# Changing a minibinder against a 2OG-Fe(II) oxygenase

The binder covered a surface made mostly of loops, with a few strand and helix residues, on a 2OG-Fe(II) oxygenase from an Alphaproteobacteria bacterium. Every complex here was modeled and every binding outcome predicted from those models, with nothing measured.

Target: MSELPGPPIPTFVVWENAFTPDELDKLIAFGDGLAADTATLKSADSDGAIRLDIRVTQTAWMPPSEQSKWIYDRVQRVARNLNDKSYEFDLRGFSENFQYTIYHGTEGGHYDWHVDHGPLKQQRKFSISVQLSDASDYEGCDLEFHAGNKIETAPRTRGAVIAFPSYVLHRVTPCTRGTRKALVAWTTGPKLR

Starting binder, 63 residues: MSIREFLEEFAEIEYEGDDEELYAELIRRMKENPEDQLAVILYFMYGYDEEEIEEVLEEIRRR

In silico complex, binder last:
Amino acid sequence: MSELPGPPIPTFVVWENAFTPDELDKLIAFGDGLAADTATLKSADSDGAIRLDIRVTQTAWMPPSEQSKWIYDRVQRVARNLNDKSYEFDLRGFSENFQYTIYHGTEGGHYDWHVDHGPLKQQRKFSISVQLSDASDYEGCDLEFHAGNKIETAPRTRGAVIAFPSYVLHRVTPCTRGTRKALVAWTTGPKLR
Amino acid sequence: MSIREFLEEFAEIEYEGDDEELYAELIRRMKENPEDQLAVILYFMYGYDEEEIEEVLEEIRRR
Repeated sequence: MSELPGPPIPTFVVWENAFTPDELDKLIAFGDGLAADTATLKSADSDGAIRLDIRVTQTAWMPPSEQSKWIYDRVQRVARNLNDKSYEFDLRGFSENFQYTIYHGTEGGHYDWHVDHGPLKQQRKFSISVQLSDASDYEGCDLEFHAGNKIETAPRTRGAVIAFPSYVLHRVTPCTRGTRKALVAWTTGPKLR
Repeated sequence: MSIREFLEEFAEIEYEGDDEELYAELIRRMKENPEDQLAVILYFMYGYDEEEIEEVLEEIRRR
């Protein structure tokens, strides 16, 4: 039995104290007030994921506004800090709205293996996922990364900010109970470092 | 086709027509071959050339 080492760079990075509990509550209350859209069963076109995979999620766009400015500012700062410590990409800010995503256990919410850099989303450089739901609110629905010949699982900790390069293969496993809410964002940048 | 040849072709695509098939192949290679996954990251995210990628892969193989 042999094991290859993982890549020389981290598959994803985590920042766990970017938000207070009160700030997470406010973010969720704001996100829940956004117009709810039906779950997308087709891959790709609404959020740029690769079209080979089946997705079942509920999404709401969170555009920049006076009400969301503090969210945009915080995510930008956290993404910059994580990038500076781990990847050193040339990040150029956000070119698309943030996405408030909801995975429901009642419908087996999930998003199969994909990369965020896609044919229609070539601008995406760095992906950010903010864990909003308390881990006890749901079962399944793990954010998993394909890291060489093993699968790595992101923490379920409420308020964890997970960030990773747009070419990293990842999925959200089926939600089997409850509801997982996350805020998803993508930075832009030049094709290479 | 080697991963090197695939990456060169992939980097040349204009994202029209059959580019969806190239992304499908990219995903398949990454899922099936850990070295291909690493090669993709080094090439597109870090700008390593093919010689630099092969050097990294050979170092890993020497474990």

Each design changed the reference, meaning the best binder so far.

## Y23F, P34S and Y46E

The binder's Tyr23 lay against target Ile50, Val115, Gly118 and Pro119, its Pro34 against Gly148 and Asn149, and its Tyr46 against Ile9 and Phe89. With these changes, it was predicted to grip more loosely than the reference. No reliable placement emerged. Glutamate seemed ill suited to greasy Ile9 and Phe89, though the other changes may have contributed.

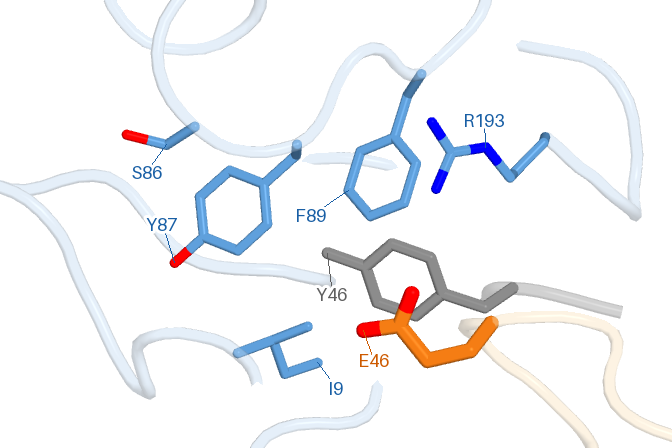
Y46E laid onto the earlier pose near target Ile9 and Phe89, with the old side chain gray, the new orange and target residues blue. Dashes in these pictures mark polar contacts in a single prediction; a bond that most other predictions lack is treated as absent in the text.

## Y23R, I27R and I41K

Alongside Tyr23, the binder's Ile27 touched target Val115 and Leu169, while Ile41 touched Tyr167 and Val168. The predicted effect on binding was strongly negative. The binder's position became uncertain, probably because charges were pushed onto a largely nonpolar surface.

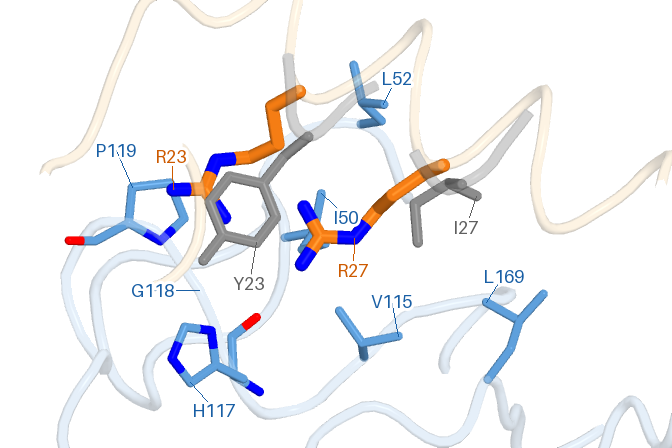
Y23R and I27R laid onto the earlier pose near target Val115, Pro119 and Leu169.

## I60F

Ile60, in the binder's fourth helix, only grazed target Pro5. The variant was predicted to bind about as well, and the reference stayed. Phenylalanine merely brushed target Gly148, and contacts elsewhere were both gained and lost. The larger ring apparently found no pocket to fill.

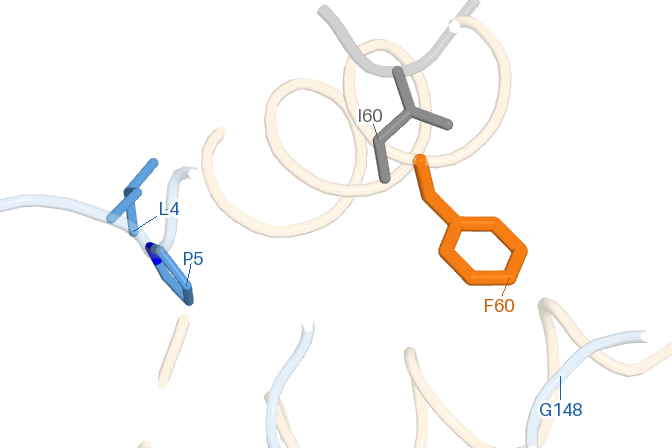
I60F with target Leu4, Pro5 and Gly148.

## D19G and M30R

The binder's loop residue Asp19 skimmed target Pro119, and Met30 in helix 2 rested on Leu169. Relative to the reference, the pair greatly weakened the predicted association. The model gave no dependable pose. A charge against leucine was a plausible cause, although glycine could also have loosened the loop.

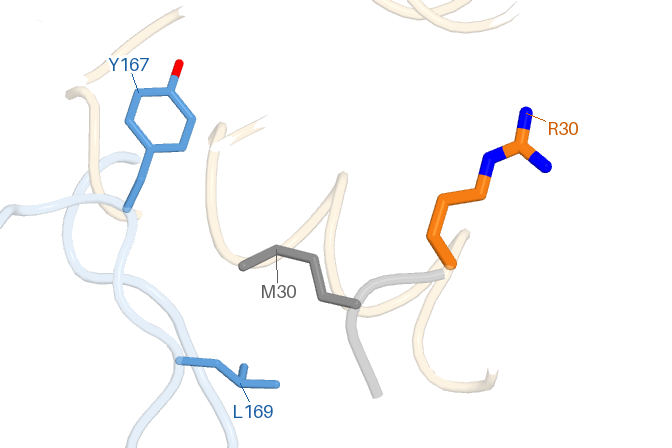
M30R laid onto the earlier pose near target Tyr167 and Leu169.

## Y23R and L42I

The binder's Tyr23 covered the target patch around Val115 and Pro119, whereas Leu42 had no consistent contact. Once both were changed, the expected grip was far looser. Again no trustworthy pose formed. Both designs with Arg23 had fared badly, suggesting that this patch disfavored charge, though neither tested it alone.

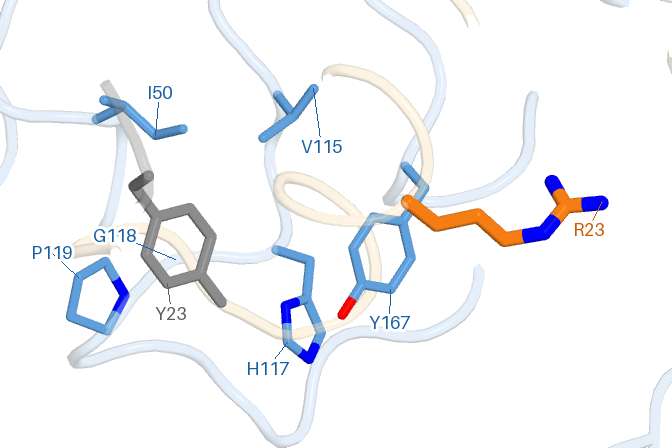
Y23R laid onto the earlier pose near target Ile50, Val115 and Pro119.

## A24R

Ala24, in the binder's second helix, made no lasting target contact. The computed effect on binding was positive, and this became the reference. Arg24 formed a salt bridge with target Asp53. The pose shifted, bringing binder Phe10 onto Pro119, and binder Met45 and Tyr46 to Leu192. The long side chain probably helped by reaching a charged partner without displacing a hydrophobic contact.

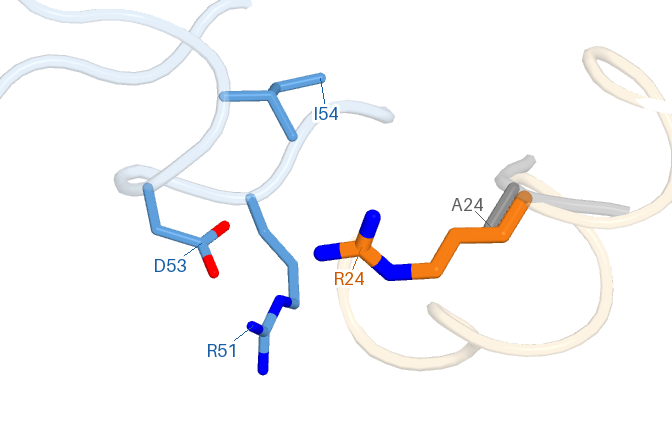
A24R with target Arg51, Asp53 and Ile54, the old binder laid onto the new pose.

## D18G, K31L and E59R

The binder's Asp18 had no steady partner, and Glu59 grazed target Leu4. Lys31 lay on target Trp113 and Leu169, its backbone hydrogen bonding to His146. The variant was predicted to bind better, so all three changes were kept.

Leu31 nestled against target Trp113, His146 and Leu169, Gly18 stayed free, and Arg59 brushed Pro5. Binder Gln37 lost its bond to the His146 backbone. Leucine plausibly suited those rings better than lysine, but its share could not be separated.

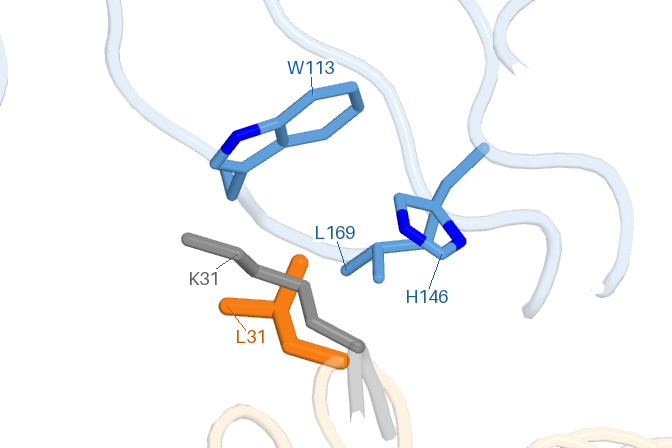
K31L with target Trp113, His146 and Leu169.

## I13V and V56A

Neither Ile13 in a binder loop nor Val56 in helix 4 touched the target consistently. Together, the changes strengthened the predicted association and were carried forward. Val13 remained out of contact, while Ala56 settled on target Pro5. A smaller side chain may have let the helix approach more closely, though an indirect effect of Val13 remained possible.

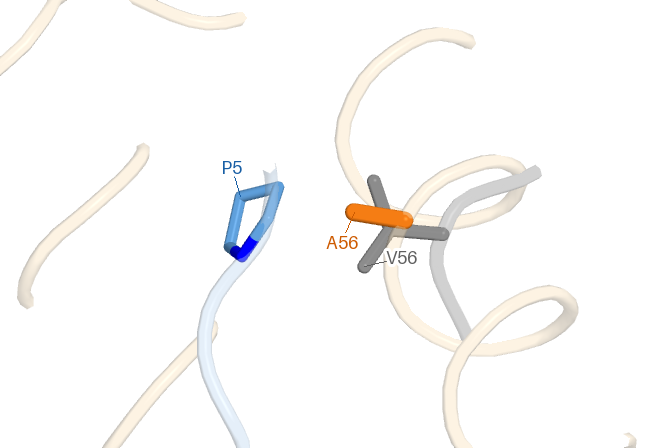
V56A with target Pro5.

## E14L, M45G and Y46F

The binder's Glu14 had no regular contact. In helix 3, Met45 sat among target Phe89, Lys125, Pro165 and Tyr167, and Tyr46 touched Ile9 and Phe89. With these changes, the binder was expected to hold far more loosely, and the reference stood.

In a shifted pose, Leu14 reached target His117, Gly45 made only a backbone hydrogen bond to Tyr167, and Phe46 met Leu4, Pro8 and Ile9. Binder Gln37 lost its bonds to His146 and Gly148. Emptying the methionine's niche was one likely cost.

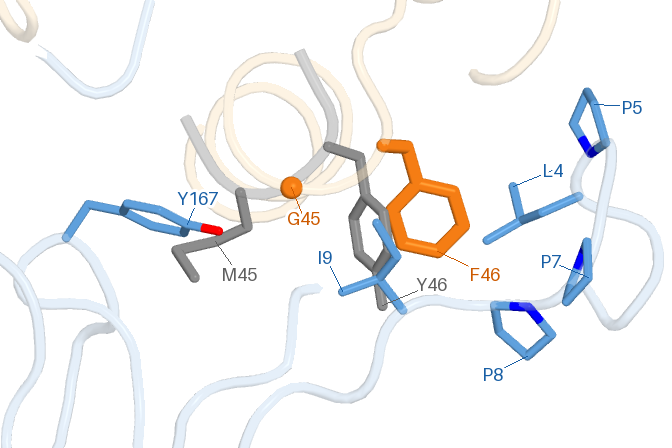
M45G and Y46F near target Pro8, Ile9 and Tyr167, the old binder laid onto the new pose.

## E16D, R24A and Y46L

The binder's Glu16 skimmed target Pro119, Arg24 now sat near the like-charged Arg51, and Tyr46 rested on Ile9 and Phe89. The modeled effect on binding was strongly negative. The pose moved, Asp16 lost contact, Ala24 grazed target Ala44, and Leu46 kept only Ile9. Removing the nearby like charge did not rescue the design, which both undid an earlier gain and lost the contact with Phe89.

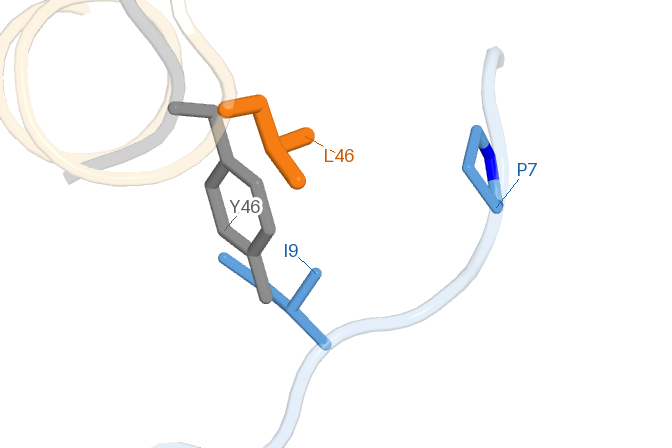
Y46L with target Pro7 and Ile9, the old binder laid onto the new pose.

## Y23E and Q37N

The binder's Tyr23 lay on target Val115 and hydrogen bonded to its backbone, while Gln37 bonded to His146 and the Gly148 backbone. This variant was predicted to bind far worse. Asn37 retained both partners, but Glu23 moved to target Pro119 and the Leu120 backbone. Binder Ile27 slid off Trp113 and His114. Losing the ring at 23 may have dislodged helix 2, although the shorter Asn37 could also have tugged the binder aside.

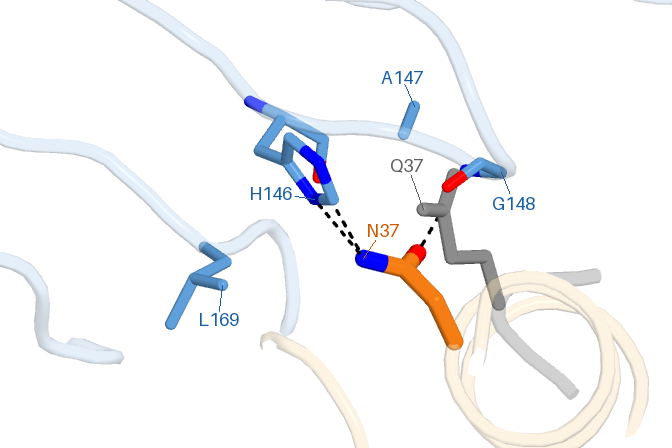
Q37N with target His146, Ala147 and Gly148.

## E20L, Y48D and I60L

The binder's Glu20 formed a salt bridge with target Arg51, the Tyr48 backbone bonded to Arg193, and Ile60 touched Leu4. Compared with the reference, these changes sharply weakened the predicted association. Leu20 only brushed target Ile50 and Arg51, while Asp48 and Leu60 lost contact. As the pose shifted, binder Tyr43 and Phe44 left Arg193. Several peripheral holds disappeared together, so none could be singled out.

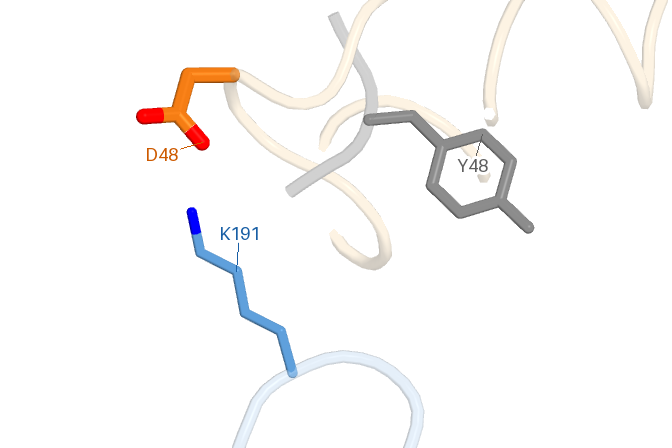
Y48D with target Lys191, the old binder laid onto the new pose.

## L26I, L31F and G47P

The binder's Leu26 grazed target Val115, Leu31 fitted against Trp113, His146 and Leu169, and the Gly47 backbone bonded to Arg193. After these changes, the predicted grip was much looser. No credible pose remained. Phenylalanine may have crowded its site, or proline, which is rigid and lacks a backbone NH, may have distorted the loop.

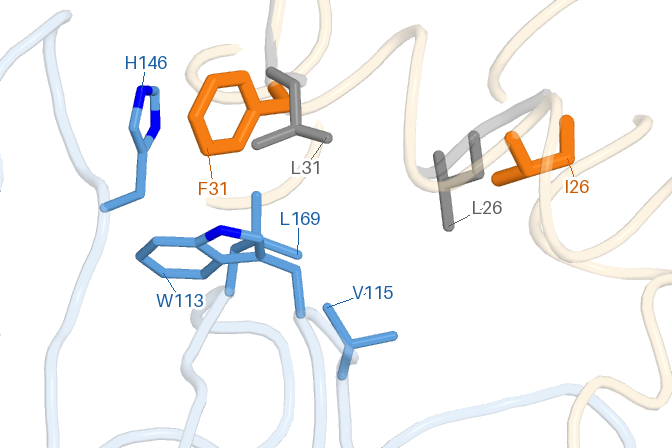
L26I and L31F near target Trp113, Val115, His146 and Leu169.

## E14L and Y46F

The binder's Glu14 had no steady partner, and Tyr46 lay against target Ile9 and Phe89. The predicted effect was strongly negative, even with Met45 intact. Leu14 reached target His117 and Tyr167, Phe46 kept only Ile9, and binder Ile41 lost Tyr167. Leu14 may have competed for that ring, or the tyrosine's hydroxyl may have mattered. The contacts did not settle which.

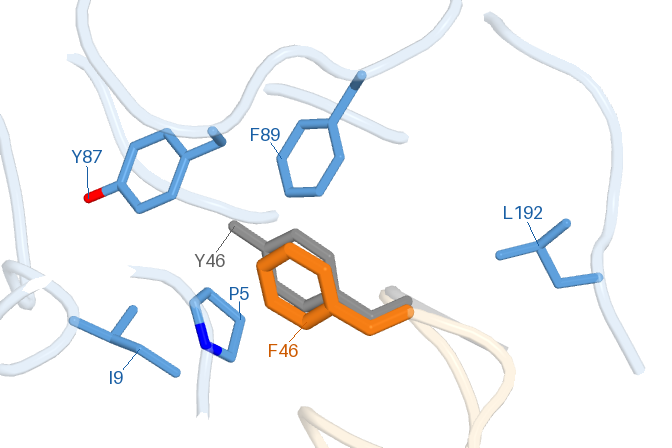
Y46F with target Ile9, Tyr87 and Phe89.

## V40N and M45G

The binder's Val40 rested on target Tyr167, and Met45 filled the niche beside it. The variant was computed to bind far worse. In a shifted pose, Asn40 only skimmed target Val115 and Tyr167, Gly45 made a backbone bond to Leu192, and binder Phe44 left Tyr167. Stripping nonpolar cover from this ring probably hurt, and glycine may also have weakened the helix.

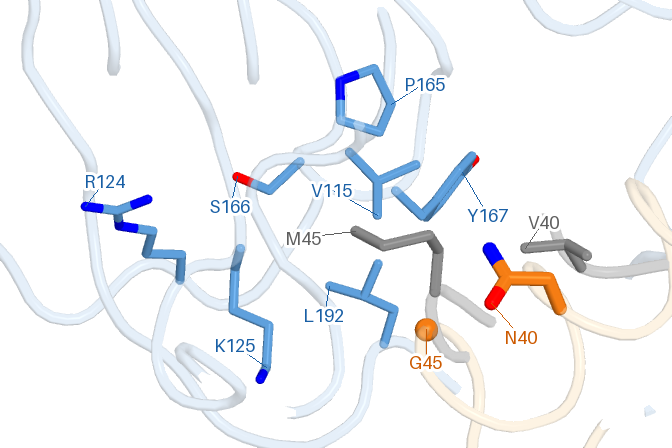
V40N and M45G near target Lys125, Pro165 and Tyr167, the old binder laid onto the new pose.

## What this target wants from a binder

The best design carried I13V, D18G, A24R, K31L, V56A and E59R. It was predicted to bind far better than the start, with a confidently modeled interface.

Final binder: MSIREFLEEFAEVEYEGGDEELYRELIRRMLENPEDQLAVILYFMYGYDEEEIEEALERIRRR

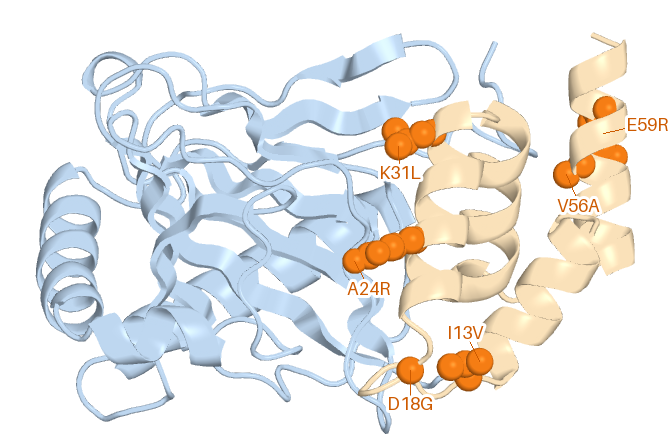
The final complex, with the target pale blue, the binder pale orange and side chains that differ from the start as orange spheres.

The predictions favored a hydrophobic center. In binder helix 2, Tyr23, Ile27, Met30 and Leu31 covered the target's Trp113, Val115 and Leu169. In helix 3, Val40, Ile41, Phe44 and Met45 surrounded target Tyr167, while Tyr46 met Ile9 and Phe89.

Polar contacts fitted around that center: binder Glu20 with target Arg51, Gln37 with His146 and Gly148, and the backbones of Gly47 and Tyr48 with Arg193. Arginine at binder position 24 was the only gain tested alone, though its Asp53 salt bridge was absent from the final model. A small residue at 56 appeared to suit target Pro5.

The predictions argued against charges at binder positions 23, 27, 30 and 41, glycine at 45, proline at 47 and replacing Tyr46. Those changes always came with others, so each warning remained an inference.